The target is the catalytic subunit of bacterial molybdopterin synthase.

Target sequence: MKIVQTIITSEKIFIEQFRNAVSSPAAGAVVTFTGEVRDHDNGRAVRSLTYEVHPKAEVVLREIVESVIKLRDIEKVAVAHRFGLIPIGESAFIVAVSAAHRISAFKVCEEIVEKVKADLPIWKHQVFLDGTAEWVNSA

Starting minibinder sequence: MVKKLTKEEAKKYIEEALKEAEKDEKLRIYLIIRAEGKDGKEGKSIPPYFKKNTTKKELNEVLKEINKLKADKVNVKISKVR

Backbone model:
């Protein structure tokens, strides 16, 4: 099965788990992406960041991944998005793709990242050091 | 995109997305709404999602839930998936 994982979790996620999950002797290329929590946004210092998810977010995540991999030949894919309070510097979002050759691995990884940022029903609450807060689209 | 809207603007925004979904059998719409507030006591996540072919009854229920929010403005995200 090409889709190894599509998970929405409150637990800490680690890039090497997802990189290892897509290992295959048939894959000559692996591409990974991690979206990590920054200490600032638009020049404003961030105190904390909390993600909220729609109850159907995991179903939507799987559907996004399925739609992307139909278009290109890859070996394995694993994707996770974390929710809840995420410390600065930790991963919020991880994609790992293995394929026979690098072009497919790059293209699928990029397309998954872009579609998740656009379409996944998840959003984040940023609290800034000045005490103000905003709800924004996912990073 | 997250938008900060009045309740009336939010209703119109949702209705436009539903009209789009009625024209496209593959389009699914997921909605997240939270009232504008400092501590979250006044804000609720309204956990509705929309199937394709959302009924008039289901739409009215979502719109009624928006009316119950105790804030002048709401934060709205509409996610569209094909």
């Amino acid at each position: 099965m090409k889709i190894v994982q599509t998970i929405i979790t409150s637990e800490k996620i680690f890039i090497e788990q997802f990189r290892n999950a897509v290992s295959s002797p048939a894959a000559g290329a692996v591409v990974t992406f991690t979206g990590e929590v920054r200490d600032h946004d638009n020049g404003r210092a961030v105190r904390s960041l909390t993600y909220e998810v729609h109850p159907k977010a995991e179903v939507v995540l799987r559907e996004i991944v399925e739609s992307v991999i139909k278009l290109r030949d890859i070996e394995k894919v694993a994707v996770a998005h974390r929710f809840g309070l995420i410390p600065i510097g930790e991963s919020a979002f991880i994609v790992a793709v293995s394929a026979a050759h690098r072009i497919s691995a790059f293209k699928v990884c990029e397309e998954i990242v872009e579609k998740v940022k656009a379409d996944l029903p998840i959003w984040k609450h940023q609290v800034f050091l000045d005490g103000t807060a905003e709800w924004v689209n996912s990073a | 995109m997250v938008k900060k809207l009045t309740k009336e603007e939010a209703k119109k925004y949702i209705e436009e997305a539903l009209k789009e979904a009625e024209k496209d059998e593959k389009l699914r719409i997921y909605l997240i709404i939270r009232a504008e507030g400092k501590d979250g006591k006044e804000g609720k996540s309204i956990p509705p999602y929309f199937k394709k072919n959302t009924t008039k009854k289901e739409l009215n229920e979502v719109l009624k839930e928006i009316n119950k929010l105790k804030a002048d403005k709401v934060n709205v995200k509409i996610s569209k998936v094909r």

All structures and outcomes described here are computed predictions, untested by experiment.

## Variant 1: N75W, V81Y

With N75W and V81Y, predicted binding is diminished relative to the starting design, the initial parent. Both sit on the binder's fourth strand. Trp75 lies against target Trp123 and Trp135, as asparagine did, while Tyr81 meets target Asp119, which valine only grazed. The larger rings find no new partners, but the contacts do not explain the loss.

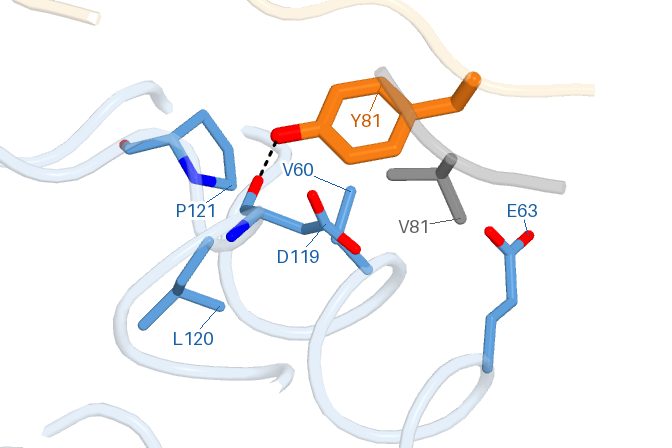
V81Y beside target Val60, Glu63 and Asp119, with the old side chain gray, the new one orange and target residues blue. Each close-up shows one of several predicted models, with close polar atoms joined by dashes; the text follows the consensus of the predictions, so the two can differ.

## Variant 2: Y30W, I33V, S45N

The Y30W, I33V, S45N variant is predicted to perform far worse than the parent, with no reliable bound arrangement. The parent's Tyr30, on the second strand, nestles among target His54, Lys56, Val60 and Pro121, whereas its Ile33 and Ser45 are peripheral. Tryptophan may be too bulky for that site, although its effect is not isolated.

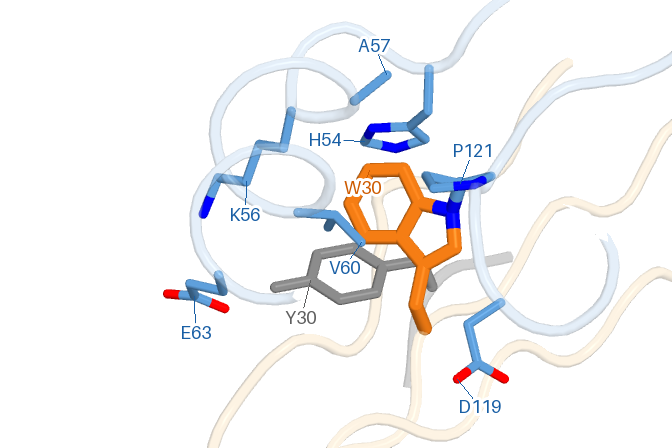
Y30W among target His54, Lys56, Val60 and Pro121.

## Variant 3: I32K, R34N

When I32K and R34N enter the second strand, modelled binding is greatly weakened, and the binder's placement becomes uncertain. Ile32 had covered target His54, Pro121 and Trp123, while Arg34 paired with target Glu52 and lay against Trp123 and Trp135. Putting charge on a largely nonpolar patch and removing a salt bridge could both contribute.

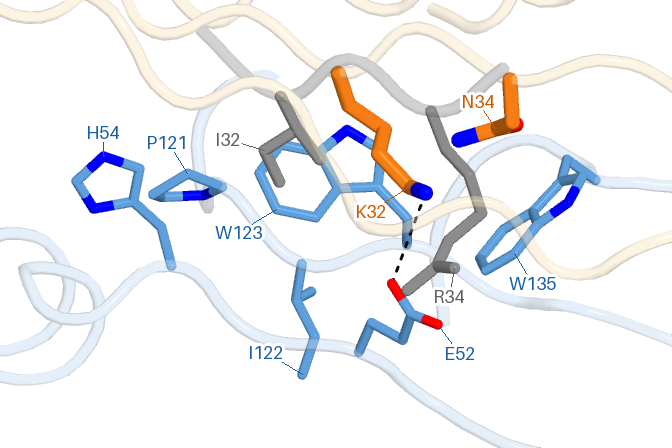
I32K and R34N near target Glu52, His54, Trp123 and Trp135.

## Variant 4: R28G, L31A

R28G with L31A is predicted to leave binding about the same, so the parent stays. Glycine gives up the second strand's salt bridge to target Glu63, and binder position 31 remains marginal. Elsewhere, binder Met1 gains a backbone hydrogen bond to target Asn137, while binder Arg34 and Asn75 leave target Trp123. The salt bridge appears dispensable, unless other changes offset its loss.

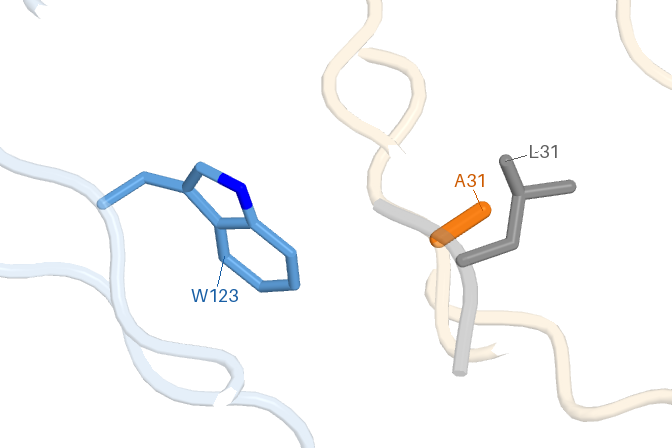
L31A with target Trp123.

## Variant 5: K77Q, K80N, V81N

The computed binding outlook for K77Q, K80N and V81N is strongly negative, and no dependable complex emerges. On the parent's fourth strand, Lys77 rests on target Trp123 and hydrogen-bonds to target Asn137 and the backbone of Leu120 and Ile122. Shorter, neutral glutamine may fail to replace these interactions. Binder Lys80 and Val81 make little contact, but their mutations could also matter.

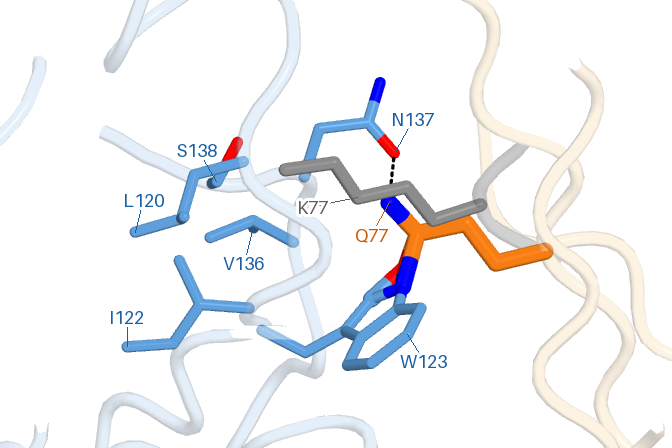
K77Q near target Leu120, Ile122, Trp123 and Asn137.

## Variant 6: V2A, R28F, I33R

With V2A, R28F and I33R, predicted binding is sharply diminished, leaving the interface undefined. Alanine trims the first-strand valine that touched target Trp123, Trp135, Val136 and Asn137. Phenylalanine cannot keep the salt bridge to target Glu63, and arginine in place of the binder's scarcely engaged Ile33 might disturb its fold. These possibilities cannot be separated.

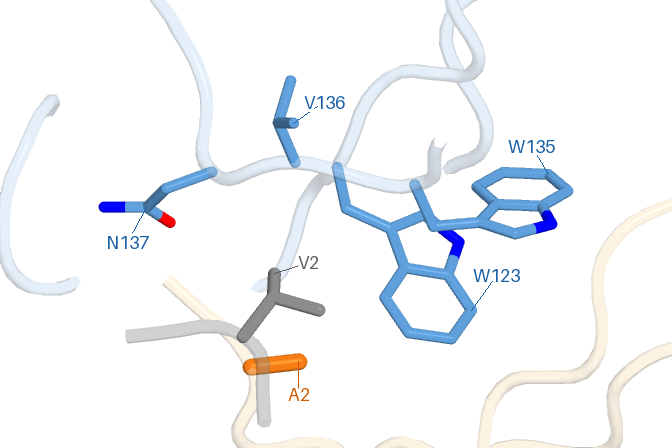
V2A, with the variant superimposed on the parent's pose, near target Trp123, Trp135, Val136 and Asn137.

## Variant 7: L31H, S79V

The L31H, S79V variant performs far worse than the parent in the prediction and cannot be placed with confidence. Valine lacks the hydroxyl with which fourth-strand Ser79 bonded to the backbone of target Asp119. Binder Leu31 hardly reaches the target, so histidine there may instead upset the binder's own packing. Neither mutation can be blamed individually.

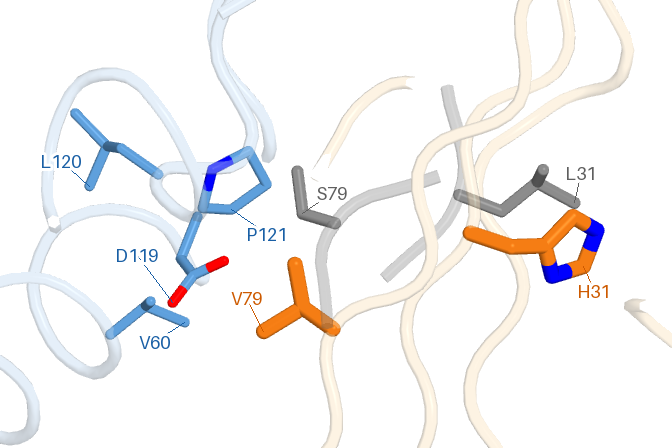
S79V and L31H with target Val60, Asp119, Leu120 and Pro121.

## Variant 8: R28Q, N75D

When R28Q and N75D are introduced, predicted binding is severely weakened, with no convincing docked structure. Glutamine removes the charge that paired with target Glu63, and aspartate puts a carboxylate where Asn75 met target Trp123 and Trp135. Since variant 4 tolerates losing Arg28, suspicion falls on the cost of stripping water from an acid beside these rings.

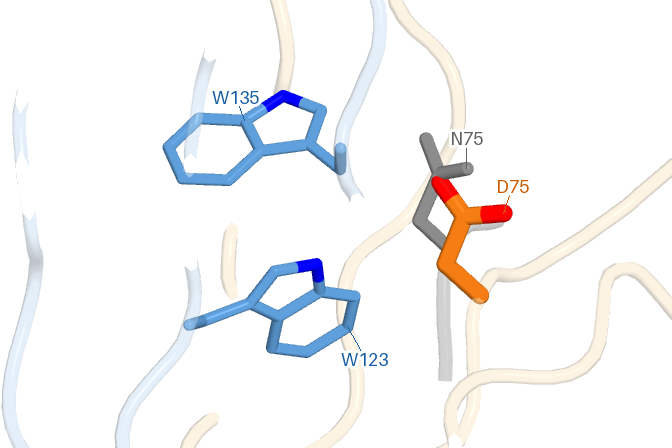
N75D beside target Trp123 and Trp135.

## Variant 9: I32E, K80R

I32E with K80R is predicted to make a much poorer binder, whose position on the target is unresolved. K80R conserves charge at the interface's fringe. The likelier cause is glutamate, which brings charge to the spot where isoleucine covered target His54, Pro121 and Trp123, and may also repel target Glu52.

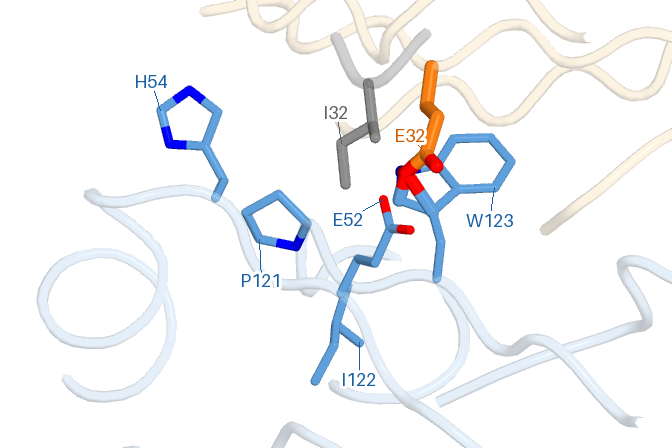
I32E near target Glu52, His54, Pro121 and Trp123.

## Variant 10: V2Y, R34H, S79V

For V2Y, R34H and S79V, the modelled outlook is strongly unfavorable. Tyrosine may crowd valine's site against target Trp123 and Trp135, histidine is unlikely to sustain the salt bridge to target Glu52, and Val79 forfeits serine's hydrogen bond to target Asp119. With no trustworthy complex, the cause remains open.

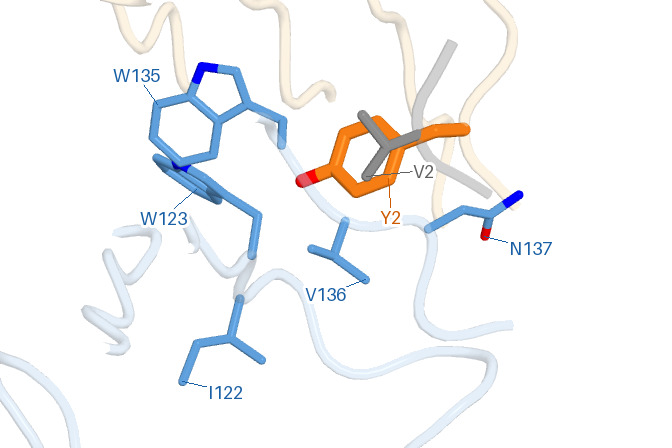
V2Y near target Trp123, Trp135, Val136 and Asn137.

## Variant 11: Y30F, K77R

With Y30F and K77R, computed binding is diminished. Phe30 keeps tyrosine's packing partners. Arg77 extends the hydrogen bonding to the backbone of target Lys117 and Ala118, but loses target Trp123 and Asn137. Extra polar bonds may not repay lost contact with the tryptophan, though the missing tyrosine hydroxyl could also count.

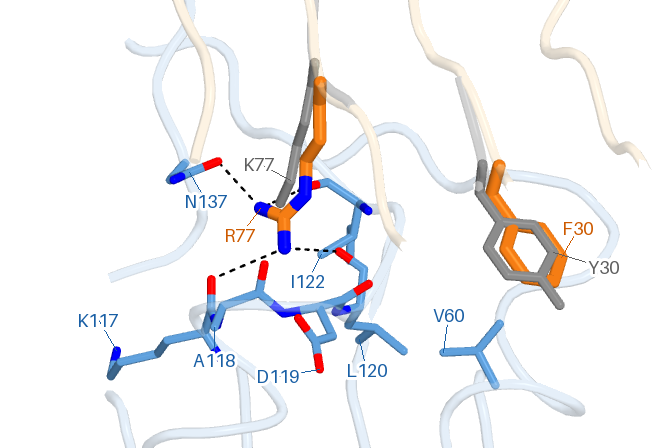
K77R and Y30F with target Val60, Lys117, Ala118, Leu120 and Ile122.

## Variant 12: I32Y, R34H

The I32Y, R34H variant is expected to perform worse than the parent, and its binding geometry is uncertain. A rigid tyrosine ring may fit poorly where isoleucine met target His54, Pro121 and Trp123. Histidine, short and mostly neutral, is again a doubtful substitute for arginine opposite target Glu52.

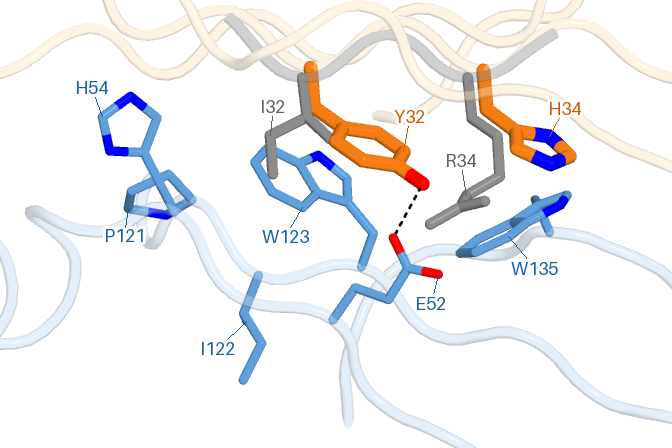
I32Y and R34H near target Glu52, His54, Trp123 and Trp135.

## Variant 13: P47Y, K77F, S79V

When P47Y, K77F and S79V are introduced, predicted binding is greatly improved, and this variant becomes the parent. Where the binder's loop residue Pro47 touched only target Pro55, tyrosine also lies along Glu52 and His54, hydrogen-bonding to the former and making a backbone hydrogen bond to the latter. Phe77 trades lysine's hydrogen bonds for aromatic contact with target Trp123 and Trp135. Val79 likewise gives up a hydrogen bond and settles against target Asp119, Pro121 and Trp123.

The binder shifts: its Ile32 reaches target Glu52 and Val53, its Glu36 bonds to target Trp135, and its Val2 and Arg34 withdraw from target Trp123. Better burial of nonpolar surface plausibly explains the gain, but credit belongs to the set. S79V also appears in unfavorable variants 7 and 10, so the accompanying mutations evidently matter.

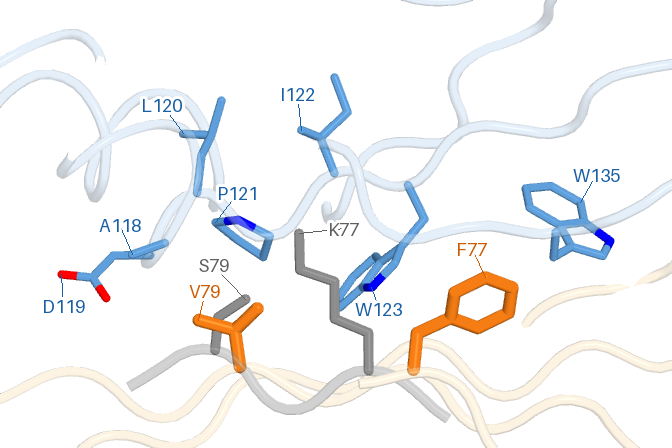
S79V and K77F with target Asp119, Pro121, Trp123 and Trp135.

## Variant 14: I32K, F77K

Against the new parent, I32K with F77K is predicted to give a far poorer binder. Lys32 forms a salt bridge with target Glu52 but loses Val53, Lys77 still touches target Trp123 and Trp135, and binder Glu36 loses its bond to Trp135. Flexible, charged lysines probably cover this aromatic surface less well than hydrophobic residues, even with an added ion pair.

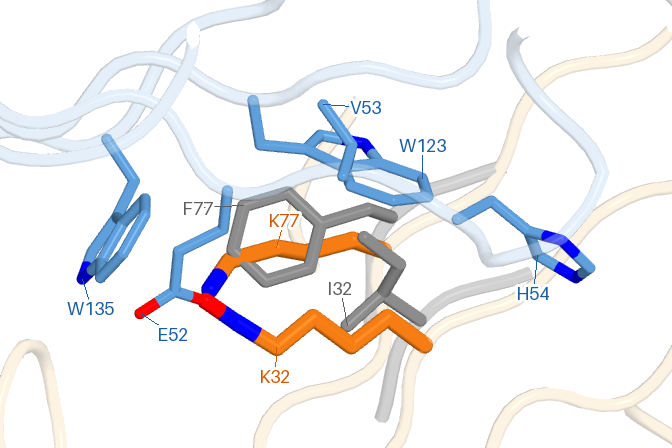
I32K and F77K near target Glu52, Val53, Trp123 and Trp135.

## Variant 15: I32M, K41L

The predicted outlook for I32M with K41L is positive, and both are carried forward. Met32 keeps target Glu52 and Trp123 and exchanges Val53 for Trp135, although binder Ser45 loses a hydrogen bond to Glu52. Pliable and uncharged, methionine may mould itself better to the tryptophans. Binder loop position 41 has no persistent target contact before or after, but an indirect contribution is possible.

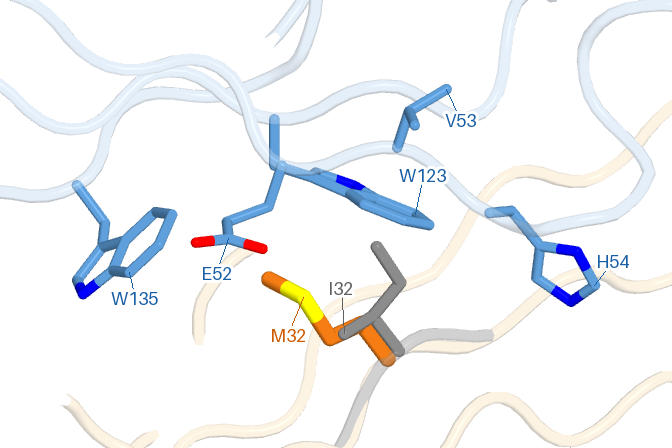
I32M beside target Glu52, Val53, Trp123 and Trp135.

## Variant 16: V2I, I14L, R34K

With V2I, I14L and R34K, predicted binding is essentially preserved, and the parent is retained. Ile2 rests on target Trp135, which valine only brushed, while Leu14, in the binder's helix, stays outside the interface. Lys34 keeps arginine's contacts with target Glu52 and Trp135, suggesting that either long cation serves. New contacts from binder Asp39 and Leu41 accompany loss of the Glu36 hydrogen bond, with no clear net benefit.

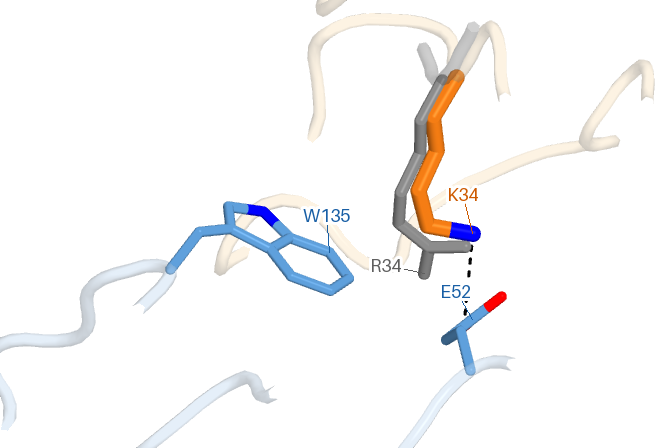
R34K beside target Glu52 and Trp135.

## What the target asks of a binder

The best design is variant 15, which carries I32M, K41L, P47Y, K77F and S79V. It is predicted to bind far better than the starting design, with a confidently modelled interface.

Final sequence: MVKKLTKEEAKKYIEEALKEAEKDEKLRIYLMIRAEGKDGLEGKSIYPYFKKNTTKKELNEVLKEINKLKADKVNVFIVKVR

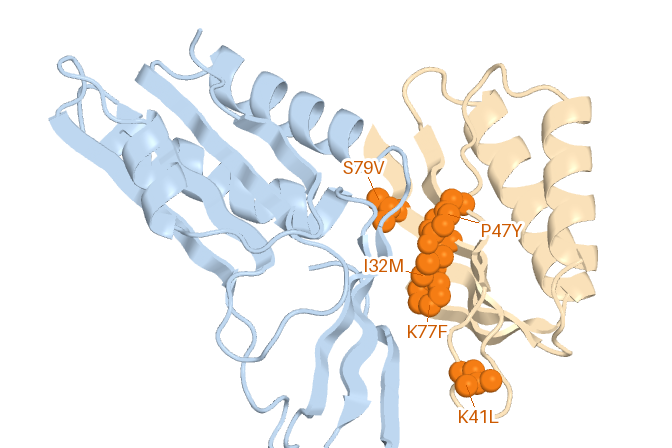
The final complex, with the target pale blue, the binder pale orange and side chains that differ from the start as orange spheres.

The predictions favor hydrophobic cover over target Pro121, Trp123 and Trp135, supplied together by the binder's flexible Met32, aromatic Phe77 and compact Val79. Alongside, binder Tyr47 combines packing with hydrogen bonds along target Glu52 to Pro55, and binder Tyr30 fills the site lined by target His54, Lys56, Val60 and Pro121. Arginine or lysine at binder position 34 suits target Glu52, whereas the salt bridge to target Glu63 seems less important.

The predictions disfavor designs with charge at binder position 32, aspartate at 75, lysine in place of Phe77, or tryptophan at 30 or 75. Because every mutation comes with others, these preferences are inferences. Taken together, they favor close nonpolar fit over the target's tryptophans, with polar contacts around that patch.